The target was the PCI domain of COP9 signalosome complex subunit 2 from Caenorhabditis elegans.

Target sequence: AHTDFFEAFKNYDESGSPRRTTCLKYLVLANMLIKSDINPFDSQEAKPFKNEPEIVAMTQMVQAYQDNDIQAFEQIMAAHQDSIMADPFIREHTEELMNNIRTQVLLRLIRPYTNVRISYLSQKLKVSQKEVIHLLVDAILDDGLEAKINEESGMIEMPKNKK

Starting minibinder sequence: SHMSPEQLLDELERTVERIIELEEPSPRPFYRFILANVRMIKREVARRKSFISRRNIRHIQSIFAPLLREAEEILRAAERRQ

Co-folded model of the target and the binder:
């Protein structure tokens, strides 16, 4: 799968503009995955590029991601289907970015409870119960969530004391 | 085996620095922008190491490798123009 992607890249036009844009897109993606609070487009070095449409789009995308605004993030992706989202590598990682936002919203939703139904979270996040379980497993392993998943009862159990 | 995120970022920084050097006296401003961002990401990865999840580490590595390859292709093109 990745081999086929790189074969297409080898046939890419060698003009500086497309490779420049590719580097920028991948750098922006990396910035979002490290969950930095820093906006990469606020620098002195960004000033010559602030009004370029692709830069404006990426700035908005980073802002929506940092704000955990899933609706805004989805709208920006939909608006740029033929440009930013046309890159298969970007598309491959977009679902993981969406899952990162969903995880943050999920953690906020469960905060006031010691027991929550998986079906409730599925309804609120507008994803399948299978996807909710996937998000929860990742949150337990990767984000330090203290919870137990009871698939038989369809419940998530959390301790009364929170950090 | 794959390079660590720190190794990939170090190599990426060096690659972009060399692109800028080869383009002197008039380096394209965009590569200064890229360099500033690479340096910022390096600081953030070092600072937030304990906060970055295992899943996010894997995704960061999967991005940095092709990003470095793209930067290396740009460097080779710049070297051919010498």
């Amino acid at each position: 799968a990745h081999t086929d992607f790189f074969e297409a890249f080898k046939n890419y036009d060698e003009s500086g503009s497309p490779r420049r844009t590719t580097c920028l897109k991948y750098l922006v993606l990396a910035n979002m995955l490290i969950k930095s609070d820093i906006n990469p487009f606020d620098s002195q070095e960004a000033k010559p590029f602030k009004n370029e449409p692709e830069i404006v789009a990426m700035t908005q995308m980073v802002q929506a991601y940092q704000d955990n605004d899933i609706q805004a993030f989805e709208q920006i992706m939909a608006a740029h289907q033929d440009s930013i989202m046309a890159d298969p590598f970007i598309r491959e990682h977009t679902e993981e970015l969406m899952n990162n936002i969903r995880t943050q919203v999920l953690l906020r939703l469960i905060r006031p409870y010691t027991n929550v139904r998986i079906s409730y979270l599925s309804q609120k996040l507008k994803v399948s119960q299978k996807e909710v379980i996937h998000l929860l497993v990742d949150a337990i392993l990767d984000d330090g969530l203290e919870a137990k998943i009871n698939e038989e009862s369809g419940m998530i159990e959390m301790p009364k004391n929170k950090k | 085996s794959h390079m660590s995120p720190e190794q990939l970022l170090d190599e990426l920084e060096r690659t972009v620095e060399r692109i800028i050097e080869l383009e002197e006296p008039s380096p394209r401003p965009f590569y200064r922008f890229i360099l500033a961002n690479v340096r910022m990401i390096k600081r953030e990865v070092a600072r937030r190491k304990s906060f970055i999840s295992r899943r996010n580490i894997r995704h960061i590595q999967s991005i940095f490798a092709p990003l470095l390859r793209e930067a290396e292709e740009i460097l080779r093109a710049a070297e051919r123009r010498q």

All structures and effects on binding described here were computed predictions, not laboratory measurements.

Introducing tryptophan in place of the binder's Ile63 was predicted to lower binding. From helix 3, the isoleucine had nestled among target Tyr26, Leu29, Ala30, Leu33, Phe89 and His93. The mutant could not be placed reliably, suggesting that an indole was too bulky for this largely hydrophobic pocket.

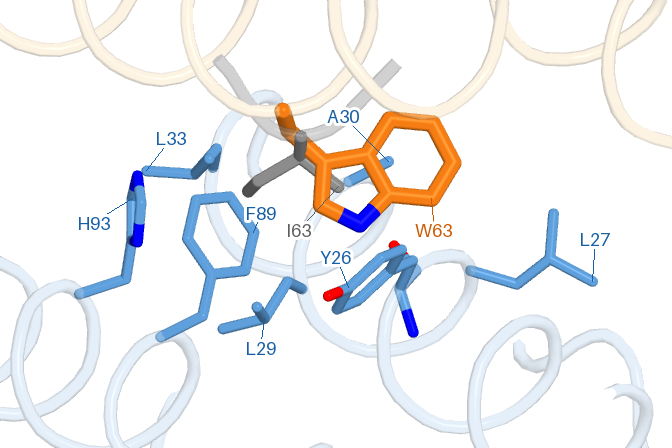
Tryptophan (orange) in place of Ile63 (gray), with target residues in blue, including Tyr26, Leu33 and Phe89. Throughout, dashed lines are the polar contacts of just the one model drawn; the discussion ignores those that don't recur across predictions.

With tryptophan in place of the neighbouring Phe64, predicted affinity declined from that of the working design, still the starting sequence. Both rings rested against target Ala30, so the contacts did not explain the loss.

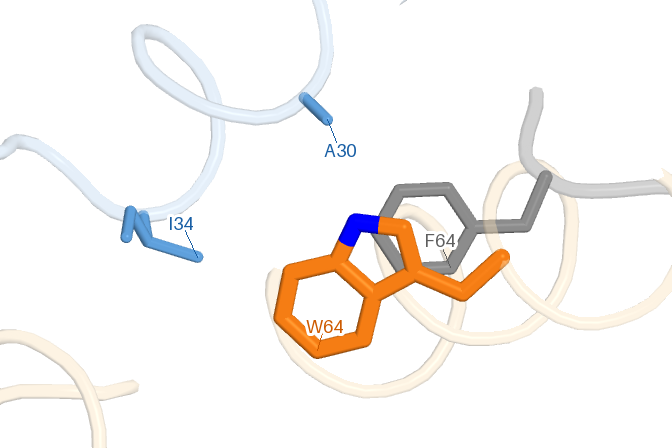
Tryptophan in place of Phe64, with target Ala30 and Ile34.

The mutant with phenylalanine in place of Asn56, in helix 3, had a computed affinity similar to the working design's. The asparagine had grazed target Leu33, Lys35 and Asn100. The ring leaned on target Ile34, but binder Glu44 lost contact with target Ile38, perhaps offsetting any gain. Asn56 stayed.

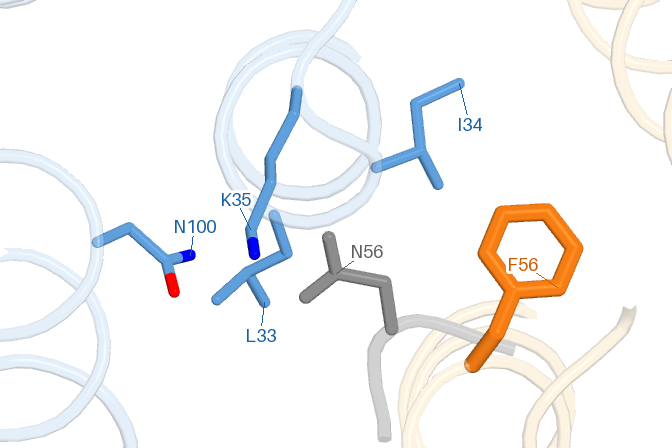
Phenylalanine in place of Asn56, with target Leu33, Ile34, Lys35 and Asn100.

The form with lysine in place of Arg55, also in helix 3, was predicted to perform on a par with the working design. Arginine had formed salt bridges with target Glu96, Asp138 and Asp142 and a hydrogen bond to Asn100. Lysine kept only the Glu96 bridge, so a positive charge beside this acidic patch may have sufficed. Arginine was retained.

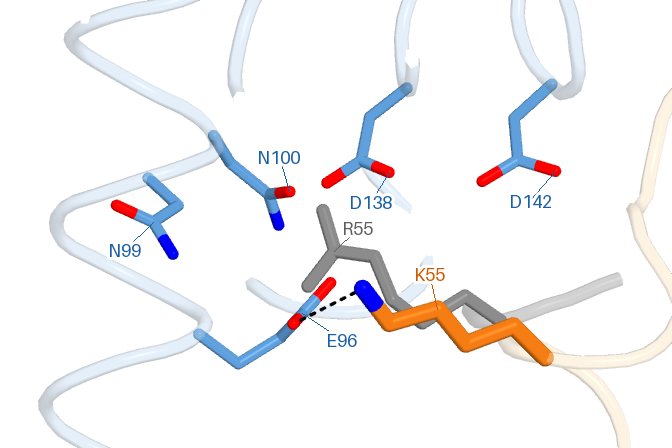
Lysine in place of Arg55, with target residues including Glu96, Asp138 and Asp142.

The model estimated that phenylalanine in place of both Pro29 and Ile63 diminished binding. Pro29, at the start of binder helix 2, had touched target Phe49, and Ile63 had filled its pocket. No dependable complex emerged. An aromatic ring may again have crowded that pocket, although losing the proline could also have been responsible.

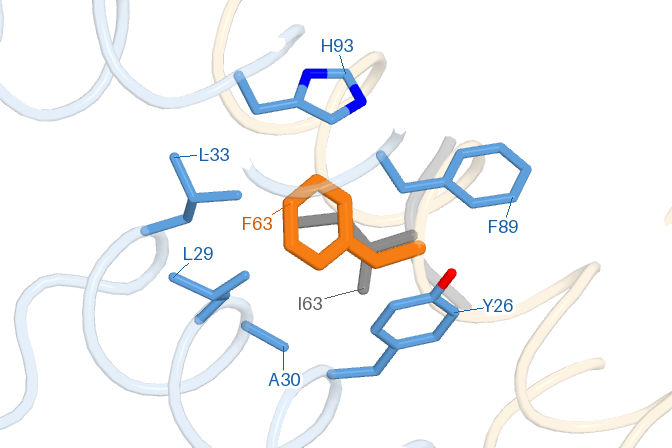
Phenylalanine in place of Ile63, with target residues including Tyr26, Leu33 and Phe89.

Introducing tyrosine in place of Arg32 and lysine in place of Glu73 lowered predicted binding. The original residues, in helices 2 and 3, had only brushed target Glu45 and Arg19, respectively, and the mutant's placement was uncertain. Each substitution removed a charge complementary to its target neighbour, a possible explanation, but their effects could not be separated.

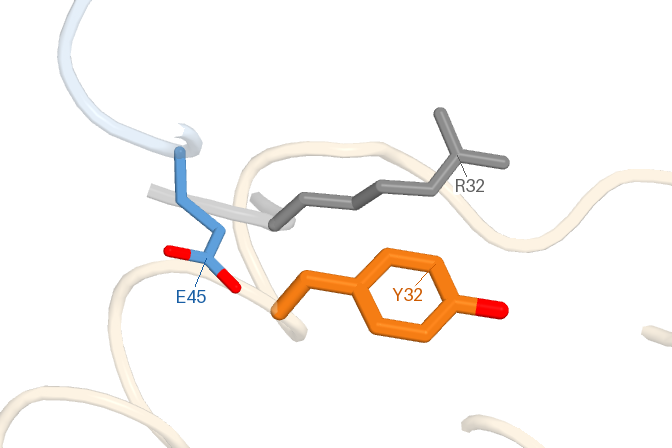
Tyrosine in place of Arg32, with target Glu45.

With phenylalanine in place of Val45, in helix 2, modelled affinity improved on the working design. Valine had scarcely reached target Ile34, whereas the larger ring lay against it, probably burying more hydrophobic surface. Binder Ile52 also gained contact with that residue, while binder His59 lost its hydrogen bond to target Glu96. This mutant became the working design.

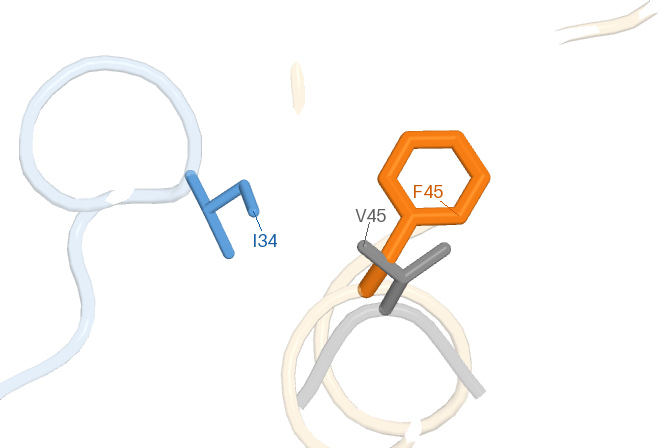
Phenylalanine in place of Val45, with target Ile34.

The mutant with leucine in place of both Ile41 and Ile52 had higher predicted affinity. In helix 2, position 41 extended its reach from target Leu27 to Ala30 and Asn31. In the following loop, position 52 added target Lys35 to its Ile34 contact. Leucine branches farther from the backbone and may have fitted these surfaces better. Both substitutions were carried forward, with their separate contributions unknown.

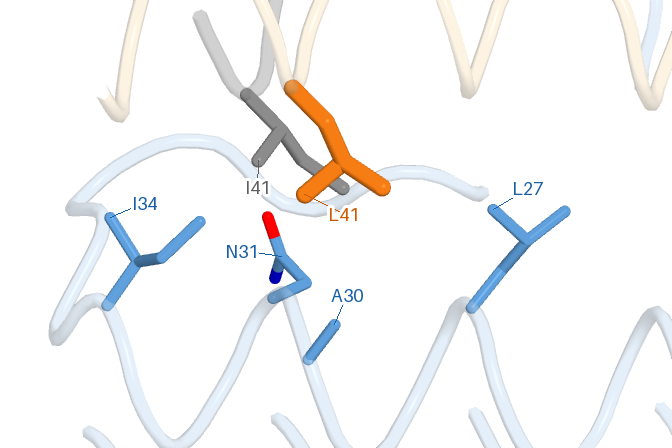
Leucine in place of Ile41, with target Leu27, Ala30, Asn31 and Ile34.

The form with aspartate in place of Phe33 was predicted to perform far worse than the working design. This helix 2 ring had sat among target Leu24, Phe41, Glu45, Ala46 and Phe49. Aspartate hydrogen-bonded to target Ser43 and the Glu45 backbone, but brought its negative charge close to that glutamate's. Binder Phe30, Ile34 and Ala36 also lost contacts. The new bonds apparently could not repay the lost hydrophobic packing and added repulsion, and Phe33 stayed.

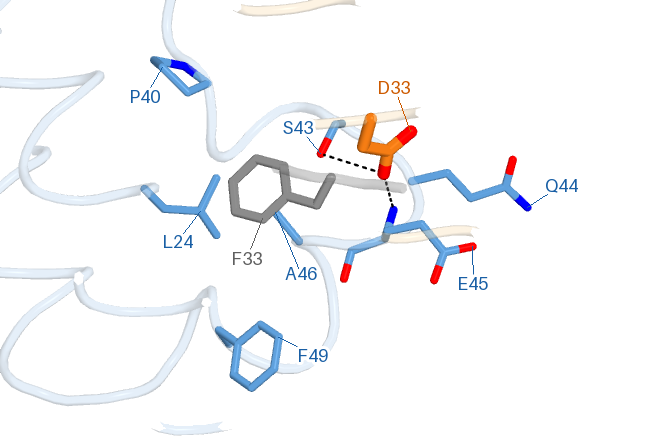
Aspartate in place of Phe33, with target residues including Leu24, Ser43, Glu45 and Phe49.

The model estimated that alanine in place of Pro66, together with isoleucine in place of Glu73, boosted binding. Both positions kept their target partners, Tyr26 and Phe89 for the former and Arg19 for the latter, while binder Ile63 regained target Leu33. Removing a proline may have steadied helix 3, although neither substitution was tested alone. Both entered the working design.

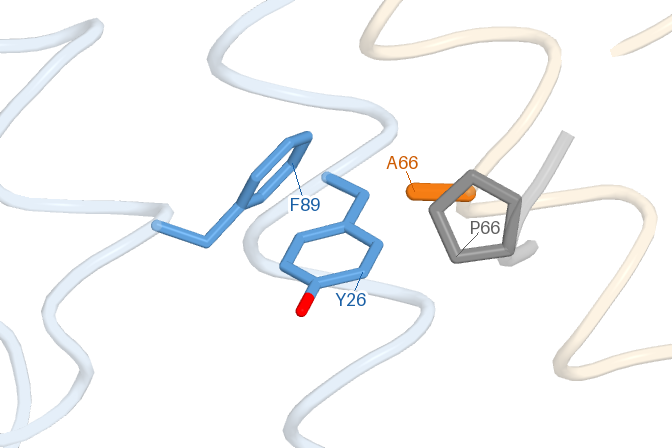
Alanine in place of Pro66, with target Tyr26 and Phe89.

Introducing tyrosine in place of Leu41 left predicted binding about the same. Tyrosine kept target Ala30 and Asn31, hydrogen-bonded to the Leu27 backbone and reached Ile34. Binder Phe45 lost its own contact with target Ile34, so one ring may simply have taken over from another. Leucine remained.

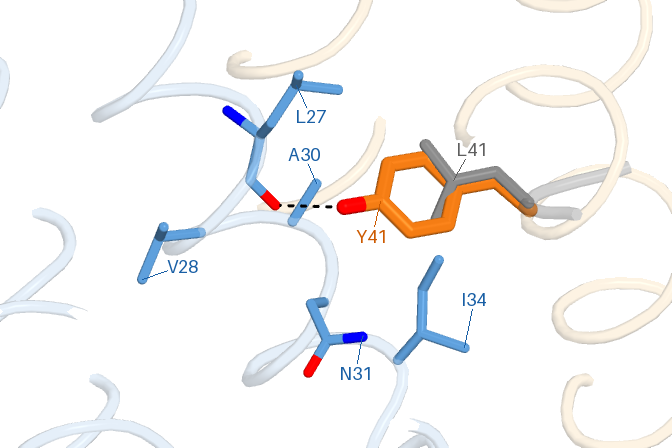
Tyrosine in place of Leu41, with target residues including Leu27, Asn31 and Ile34.

With aspartate in place of Glu70, in helix 3, computed affinity showed no real departure from the working design. The shorter side chain lost target Thr22 but preserved the salt bridge to target Arg19, suggesting that length mattered little while the charge pair held. It was not adopted.

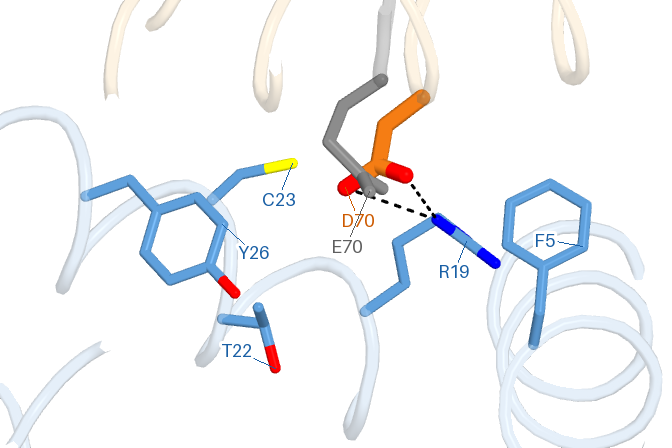
Aspartate in place of Glu70, with target residues including Arg19 and Thr22.

The mutant with lysine in place of Arg32 and methionine in place of Ile63 had similar predicted affinity to the working design. Lysine, like arginine, only skimmed target Glu45. Methionine held the isoleucine's target partners except Leu33, its flexible chain plausibly adapting where rigid rings might not. Neither was kept.

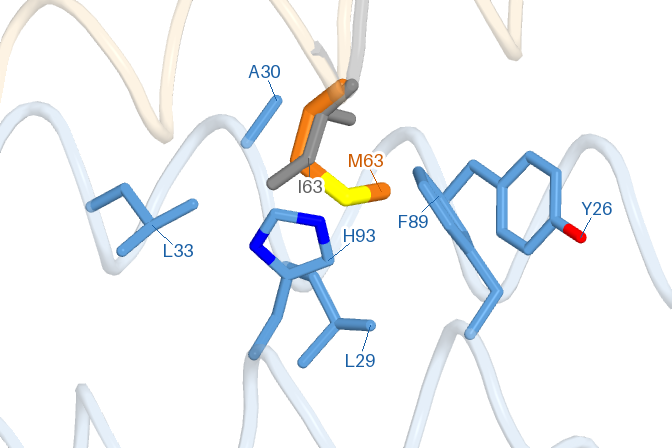
Methionine in place of Ile63, with target residues including Tyr26, Leu33 and Phe89.

The form with alanine in place of Leu67, in helix 3, was predicted to perform better than the working design. Leucine had contacted target Cys23, Tyr26 and Leu27, whereas alanine met only Tyr26. Elsewhere some packing was lost, but binder Phe30 reached target Thr21 and binder Arg28 met target Arg20, despite their like charges. The smaller residue may have let the helices resettle, though the contacts gave no clear explanation. Alanine was carried forward.

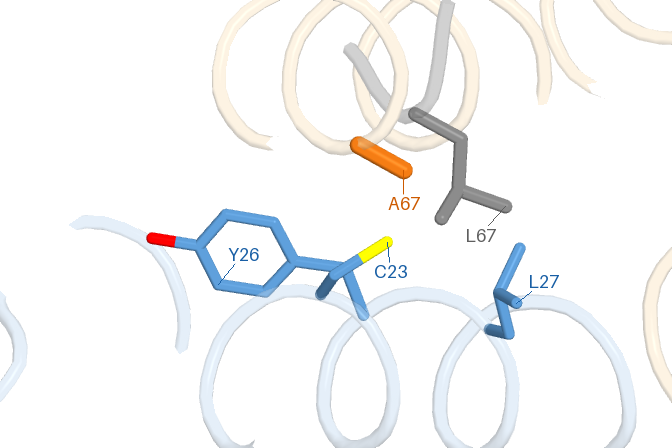
Alanine in place of Leu67, with target Cys23, Tyr26 and Leu27.

The model estimated that glutamine in place of Arg48, in helix 2, did not appreciably change binding. Both residues lay against target Ile34 and hydrogen-bonded to its backbone, and glutamine added a bond to the target's Lys35 backbone. A neutral donor seemed adequate here, but the working design kept arginine.

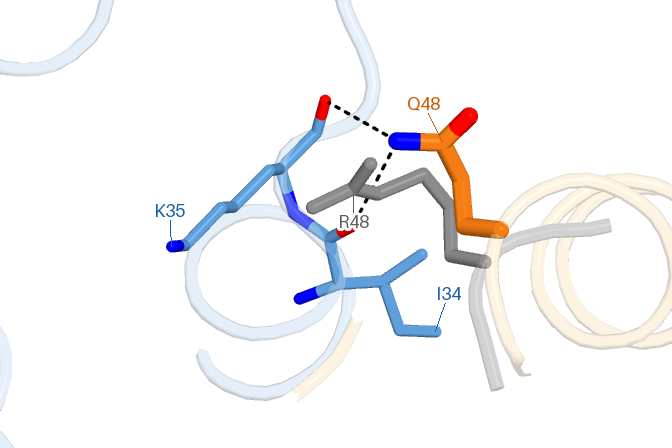
Glutamine in place of Arg48, with target Ile34 and Lys35.

The best design overall combined Leu41, Phe45, Leu52, Ala66, Ala67 and Ile73. It was predicted to bind far better than the start, with a confidently modelled interface.

Final sequence: SHMSPEQLLDELERTVERIIELEEPSPRPFYRFILANVRMLKREFARRKSFLSRRNIRHIQSIFAAALREAEIILRAAERRQ

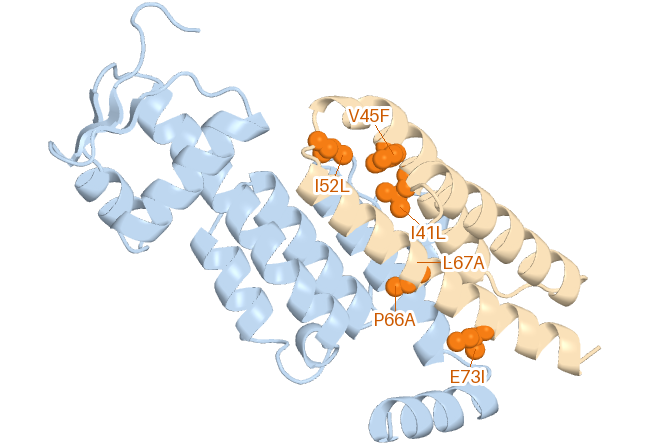
The final complex, with the target pale blue, the binder pale orange and side chains that differ from the start as orange spheres.

The predictions favored a hydrophobic face on binder helices 2 and 3. It was carried by an aromatic Phe33 against target Leu24, Phe41 and Phe49, and by isoleucine or methionine at 63 between target Tyr26 and Phe89. They also favored phenylalanine at 45 against target Ile34, a small alanine at 67 and, tested only as pairs, leucines at 41 and 52 and Ala66 with Ile73. Polar binder positions were more permissive, accepting arginine or lysine at 55, either acid at 70 and arginine or glutamine at 48. The predictions disfavored aspartate at 33 above all, along with tryptophan at 63 or 64 and the combinations Phe29 with Phe63 and Tyr32 with Lys73.